The starting design was a 126-residue nanobody, modelled with all three CDR loops against a mostly helical face of the large ribosomal subunit protein uL29 from Myxococcota. All structures and binding effects described here came from computation, not measurement.

Target: MKPEDIRGNTVEELAVLEGDLRRRLWKARFDNHTNQLDDTSTIQKLRRDLARVKTILTERRVEAANKE

Starting nanobody: QVQLQESGGGLVQAGGSLTLSCAVSGLTFSPYAMGWFRQAPGKEREFVAAINLLLDKTYYTDSVKGRFTISRDNAKNTVFLQMNSLKPEDTAVYYCAAATVAPFNRIYKAEKYDYWGQGTQVTVSS

Predicted complex (target, then binder):
């Protein structure tokens, strides 16, 4: 995911996406441990995407706090 | 190998109905969105309808609202476009597309879709 694509979304949308990325990461790690994961780069890609989403959510929380 | 397979196109009289389907195979995870685009001869491809599969939220271009309904089956990798009250101006090749990056409020933009079907012809006669 590109950061610009993530930033174009609402906090609610990003929270749902974070939850889904965490579920996909768990599934990929499980599949890797059971030798069912065909593309092992999947875990690293999911970790990167999750980290970017979490960073942007933190920025939005700080932004919202400053406006109150 | 990722494949999108459209079906259900054909010839129908104005006022008639058709259901298009699109099945996606070869993806490790379900796509975040699936959509339908159409292209009439001599025109640019235009957005028709899409569903955000993460949020279960549907989107339509203005000219099809109230006539077309996009839906998904519970298997998550198949979507349907129910087209009712068809008009001759709906005549086009209809393309299914899938997005593996969440497009959210850019779901109408063709460049957000990573995979495309070959298209199915819909012809509405008057």
């Amino acid at each position: 995911m590109k950061p610009e694509d993530i930033r174009g979304n609402t906090v609610e949308e990003l929270a749902v996406l974070e939850g889904d990325l965490r579920r996909r990461l768990w599934k990929a790690r499980f599949d890797n441990h059971t030798n069912q994961l065909d593309d092992t780069s999947t875990i690293q890609k999911l970790r990167r995407d999750l980290a970017r989403v979490k960073t942007i959510l933190t920025e939005r929380r700080v932004e919202a706090a400053n406006k109150e | 190998q990722v494949q999108l397979q459209e079906s259900g196109g054909g010839l129908v009289q104005a006022g008639g109905s058709l259901t298009l389907s699109c099945a996606v195979s070869g993806l490790t995870f379900s796509p975040y969105a699936m959509g339908w685009f159409r292209q009439a001869p001599g025109k640019e491809r235009e957005f028709v309808a899409a569903i955000n599969l993460l949020l279960d939220k549907t989107y339509y271009t203005d000219s099809v609202k109230g006539r077309f309904t996009i839906s998904r089956d519970n298997a998550k990798n198949t979507v349907f476009l129910q087209m009712n009250s068809l008009k001759p101006e709906d005549t086009a090749v209809y393309y299914c597309a899938a997005a593996t990056v969440a497009p959210f409020n850019r779901i109408y933009k063709a460049e957000k879709y990573d995979y495309w079907g070959q298209g199915t012809q819909v012809t509405v006669s008057s």

Residues are numbered sequentially along each chain, not by an antibody scheme. In CDR1, Phe29, Ser30 and Tyr32 gathered around the target's Arg24. In CDR2, Leu54 and Leu55 covered the helix from target Glu13 to Asp20. CDR3 reached target Leu17 through Ala102 and Phe104, and formed salt bridges to target Asp5 through Arg106 and Lys112.

In the first round, Phe29Tyr/Val101Arg/Pro103Leu was a predicted setback for binding. Phe29 had rested against target Arg24, Lys27 and Leu46, and Val101 against Met1, while Pro103 had no steady partner. The variant could not be placed reliably, so the cause remained unclear.

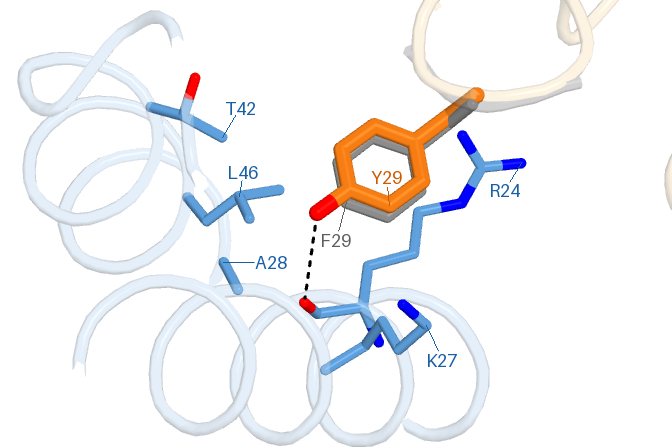
Phe29Tyr near target Arg24, Lys27 and Leu46, with the old side chain gray, the new one orange and target residues blue. Throughout, dashed lines are the polar contacts of just the one model drawn; only those that persist from model to model count as bonds in the text.

With Phe104Trp, the complex was expected to form more readily. Phenylalanine had touched target Asn9, Glu13 and Leu17; tryptophan kept the latter two, and its broader ring perhaps covered them better. The binder's Tyr32 also settled closer to target Asp20, although Arg106 lost its salt bridge. This became the current lead.

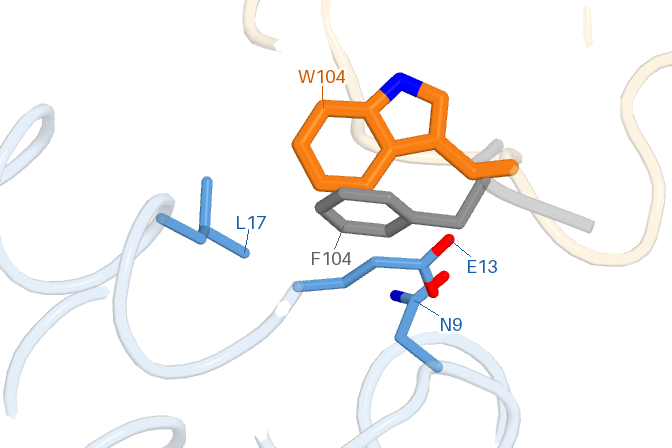
Phe104Trp beside target Asn9, Glu13 and Leu17.

Introducing Phe29Ile/Tyr32Arg/Asn105Gly sharply lowered predicted affinity. Tyr32 had hydrogen-bonded to target Asp20 and Arg24, and Asn105 to the backbone of Gly8. No dependable pose emerged. Arginine next to the target's Arg24 may have been repelled, but the three edits could not be separated.

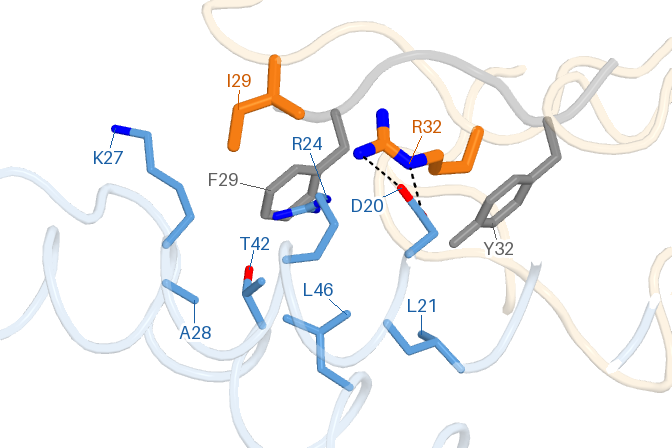
Tyr32Arg and Phe29Ile near target Asp20, Arg24 and Leu46.

Phe29Leu/Pro103Ala/Asn105Gly was a computed improvement for binding. Leu29 retained only target Arg24, and Gly105 gave up the hydrogen bond to Gly8. In exchange, Ala103 reached target Asp5 and the backbone of Trp104 bonded to Asn9. Removing proline and adding glycine may have let CDR3 settle more comfortably. All three edits were carried forward.

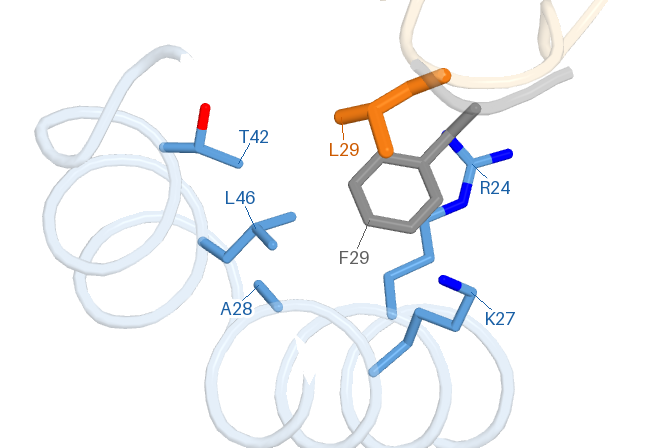
Phe29Leu near target Arg24, Lys27 and Leu46.

After Leu54Asn, the complex was predicted to form far less readily. Leucine had lain across target Val16, Leu17 and Asp20, and the variant found no convincing placement. Asparagine is similar in size but polar, which suggested that this patch needed a hydrophobic cover.

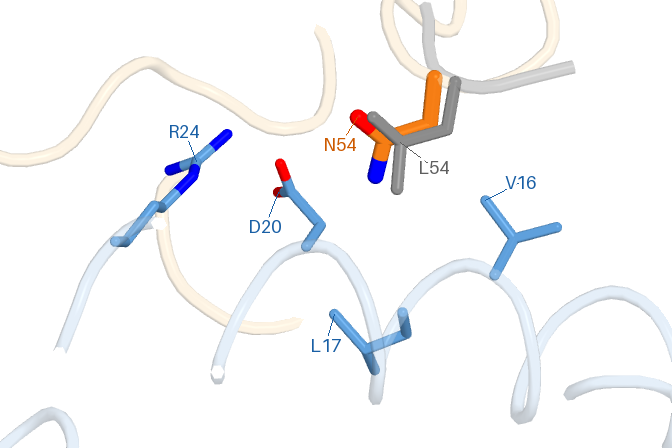
Leu54Asn facing target Val16, Leu17 and Asp20.

Introducing Ala99Gln/Arg106Asn/Tyr108Asp left predicted affinity about the same. None of these CDR3 positions held a steady target contact before or after, which probably explained the tolerance. The current lead stayed.

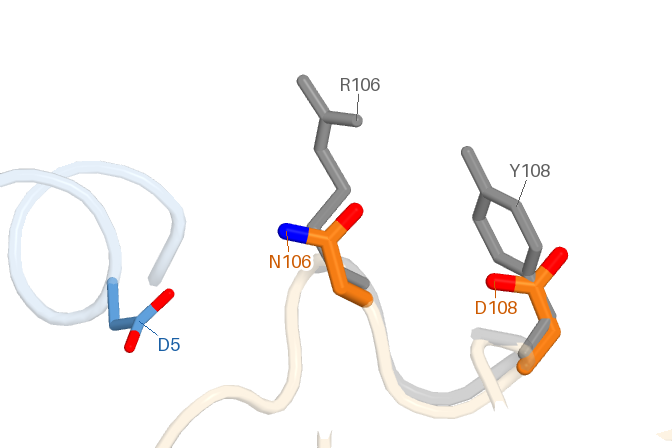
Arg106Asn and Tyr108Asp, shown with target Asp5.

Val101Ala/Arg106Asn/Tyr108Asp was modelled as a gain for binding. Ala101 only grazed target Met1, which valine had leaned against, and positions 106 and 108 still had no steady partner. The previous round shared those two edits, hinting that the smaller residue at 101 mattered, though it was never tested alone and the contacts offered little explanation. The variant became the current lead.

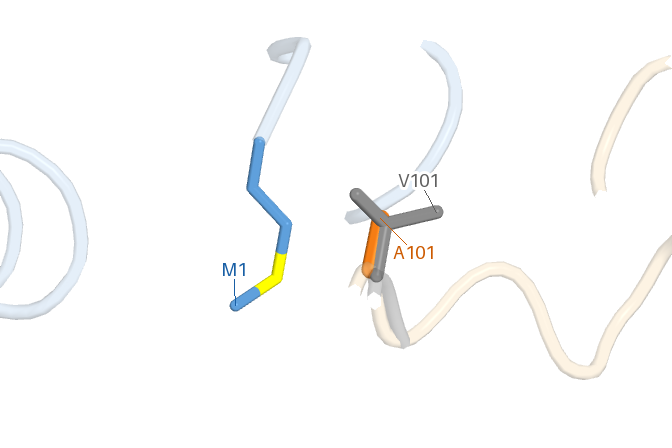
Val101Ala beside target Met1.

With Ser30Gln/Leu55Val/Ala102Asp, the complex was expected to form much less readily, and its pose was uncertain. Ser30 had bonded to target Arg24 through its backbone, Leu55 had covered Glu13 and Val16, and Ala102 had sat against Leu17. Burying a charge beside that leucine was one plausible cost among the three edits.

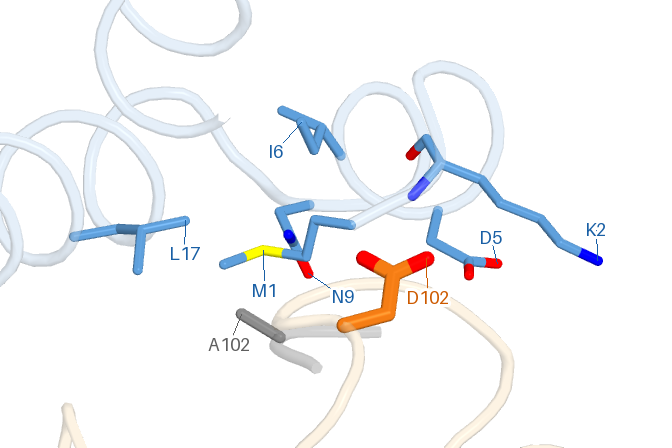
Ala102Asp, laid onto the earlier design's pose, near target Asp5, Asn9 and Leu17.

Introducing Leu29Ile/Tyr32Trp/Leu54Val cut predicted affinity steeply and left no trustworthy pose. All three positions had touched the target's helix. Tryptophan lacks the hydroxyl of Tyr32, which had bonded to target Asp20 and Arg24, and valine has less reach toward Val16 and Leu17. Any of the edits could have contributed.

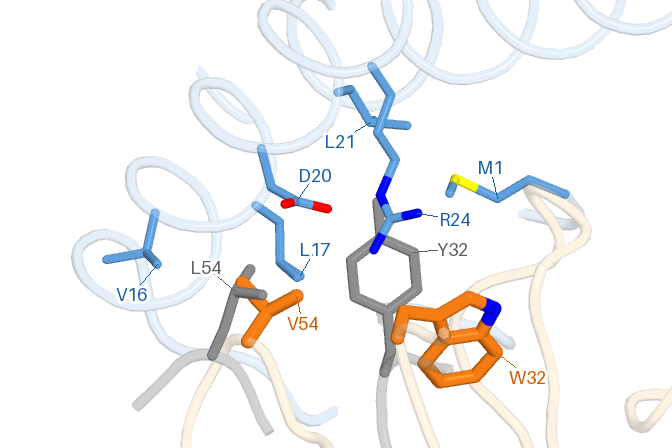
Tyr32Trp and Leu54Val near target Val16, Leu17, Asp20 and Arg24.

Leu55Tyr was a setback for predicted binding. Tyrosine kept leucine's contacts with target Glu13 and Val16 and added a hydrogen bond to Glu13, so the contacts did not explain the loss. A new hydrogen bond need not pay, since both partners must give up water to make it.

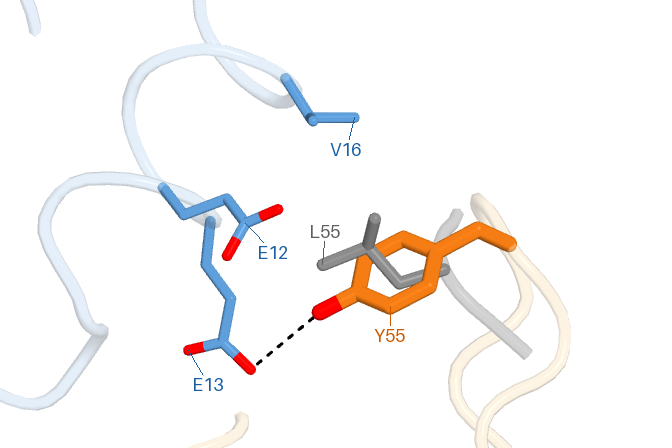
Leu55Tyr beside target Glu12, Glu13 and Val16.

Once the binder carried Trp104Arg, the complex was computed to form far less readily. Tryptophan had covered target Asn9, Glu13 and Leu17, whereas the variant had no reliable pose. Although arginine could in principle pair with Glu13, the site appeared to prefer a flat aromatic surface, as phenylalanine and tryptophan both provide.

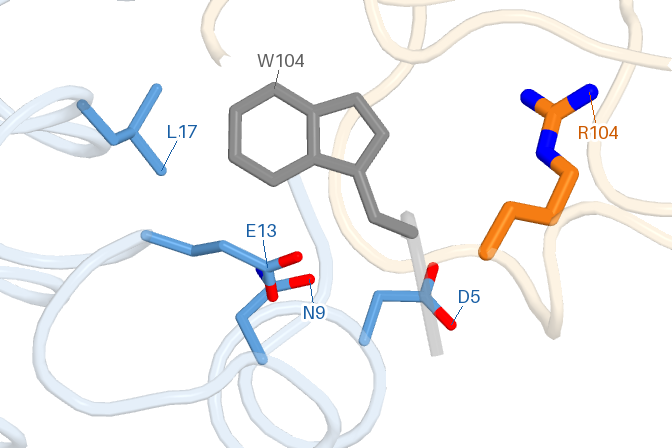
Trp104Arg, laid onto the earlier design's pose, near target Asn9, Glu13 and Leu17.

Introducing Ala102Asn greatly lowered predicted affinity. Alanine had set its methyl group against target Leu17 while its backbone bonded to Asn9. The variant could not be positioned with confidence. As with aspartate earlier, a larger polar group probably did not fit this snug spot.

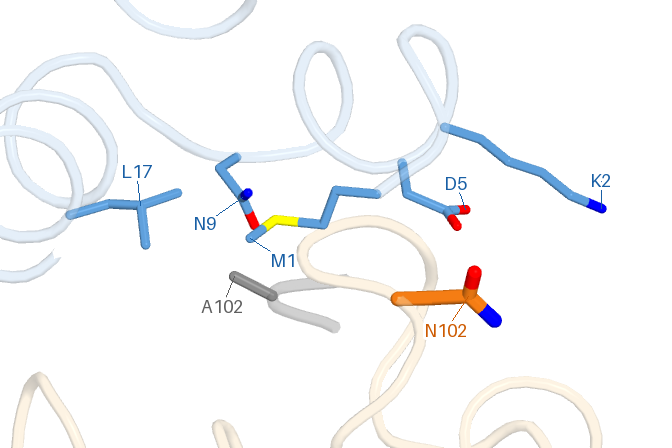
Ala102Asn, laid onto the earlier design's pose, near target Asp5, Asn9 and Leu17.

Leu54Ala/Ala101Gly/Ala103Ser was a large predicted setback, with no settled pose. Ala101 had brushed target Met1 and Ala103 had touched Asp5. Shortening Leu54 would have uncovered target Val16 and Leu17, consistent with the other replacements there, although the CDR3 edits may have shared the blame.

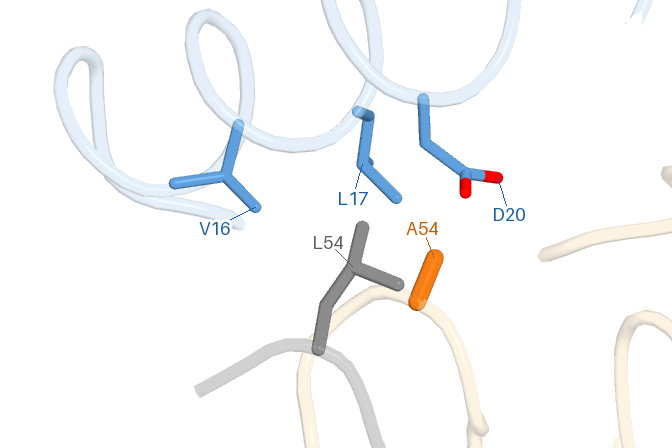
Leu54Ala facing target Val16, Leu17 and Asp20.

With Thr28Trp, the complex was expected to form about as readily. Threonine had only skimmed target Thr42, while tryptophan spread over Lys27, Ala28, Leu37, Thr42 and Leu46 and hydrogen-bonded to Asp31. The binder's Tyr32 lost touch with target Met1. More contact at this edge brought no clear benefit, and the edit was not kept.

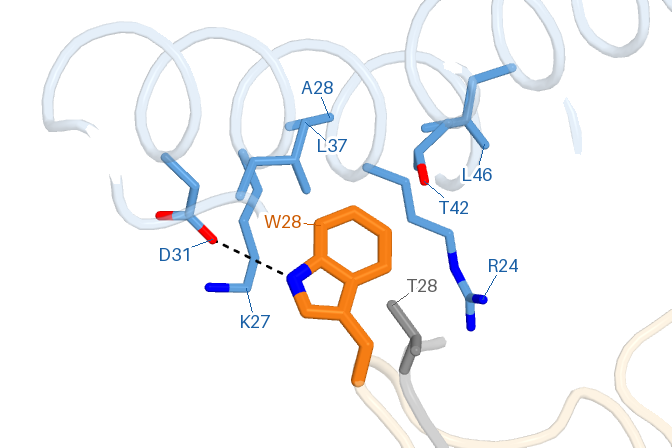
Thr28Trp among target Lys27, Asp31, Leu37, Thr42 and Leu46.

Introducing Leu29Glu/Tyr32Asn/Asn52Lys sharply reduced predicted affinity. Glu29 formed salt bridges with target Arg23 and Arg24, and Lys52 formed one with Glu13, which asparagine had scarcely reached. But Asn32 kept only the bond to Asp20, and Ala102 lost its hold on Asn9 and Leu17. Exposed charge pairs apparently could not make up for the lost close fit.

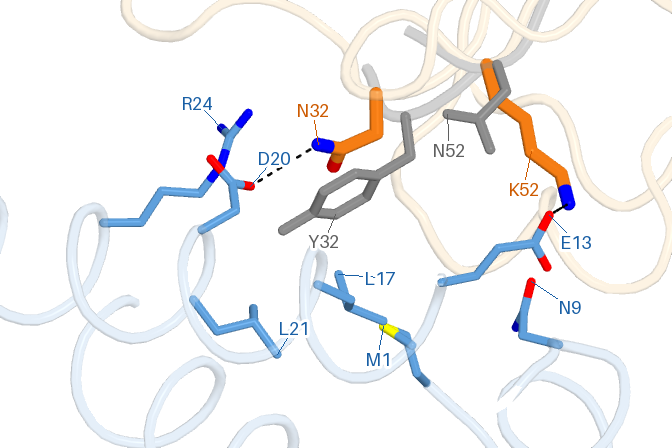
Tyr32Asn and Asn52Lys near target Glu13, Leu17, Asp20 and Arg24.

Ala103His was a major computed setback for binding. Histidine stayed against target Asp5 and added a hydrogen bond to it, while the binder's Tyr32 lost Met1 and Ala101 moved onto it. These small shifts did not account for so large a loss, though the bulkier ring may have strained the loop.

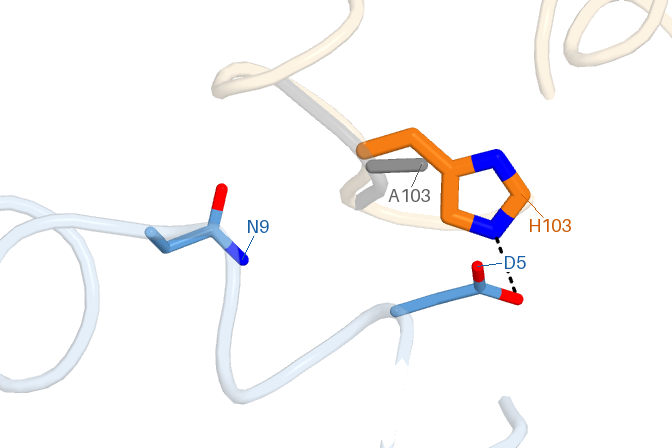
Ala103His beside target Asp5 and Asn9.

The best design overall was therefore the lead from the seventh round, carrying Phe29Leu/Val101Ala/Pro103Ala/Phe104Trp/Asn105Gly/Arg106Asn/Tyr108Asp. It was predicted to bind far better than the start, with a confidently modelled interface.

Final nanobody: QVQLQESGGGLVQAGGSLTLSCAVSGLTLSPYAMGWFRQAPGKEREFVAAINLLLDKTYYTDSVKGRFTISRDNAKNTVFLQMNSLKPEDTAVYYCAAATAAAWGNIDKAEKYDYWGQGTQVTVSS

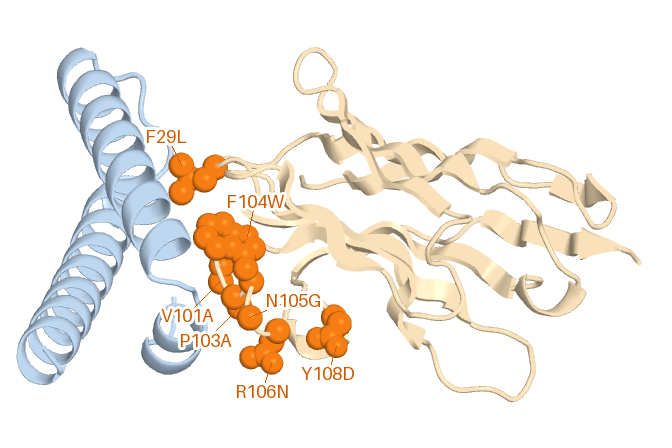
The whole final complex, with the target pale blue, the binder pale orange and the side chains that differ from the start as orange spheres.

The predictions favored a binder that closely surrounded the target's Leu17. That meant a large aromatic at 104, a small nonpolar side chain at 102 and leucine at 54, with Leu55 extending the cover over target Val16. Tyr32, never edited alone, appeared to suit target Asp20 and Arg24 by combining a ring with hydrogen bonding. In the best design, compact residues at 101, 103 and 105 accompanied backbone bonds from 102 and 104 to target Asn9. At the edges, Leu29 and Ser30 met target Arg24, while Lys57 and Lys112 paired with Glu13 and Asp5. Positions 28, 99, 106 and 108 seemed tolerant. The predictions argued against polar or charged replacements at 54, 102 and 104, extra bulk at 55 or 103, and trading close nonpolar fit for additional hydrogen bonds or salt bridges.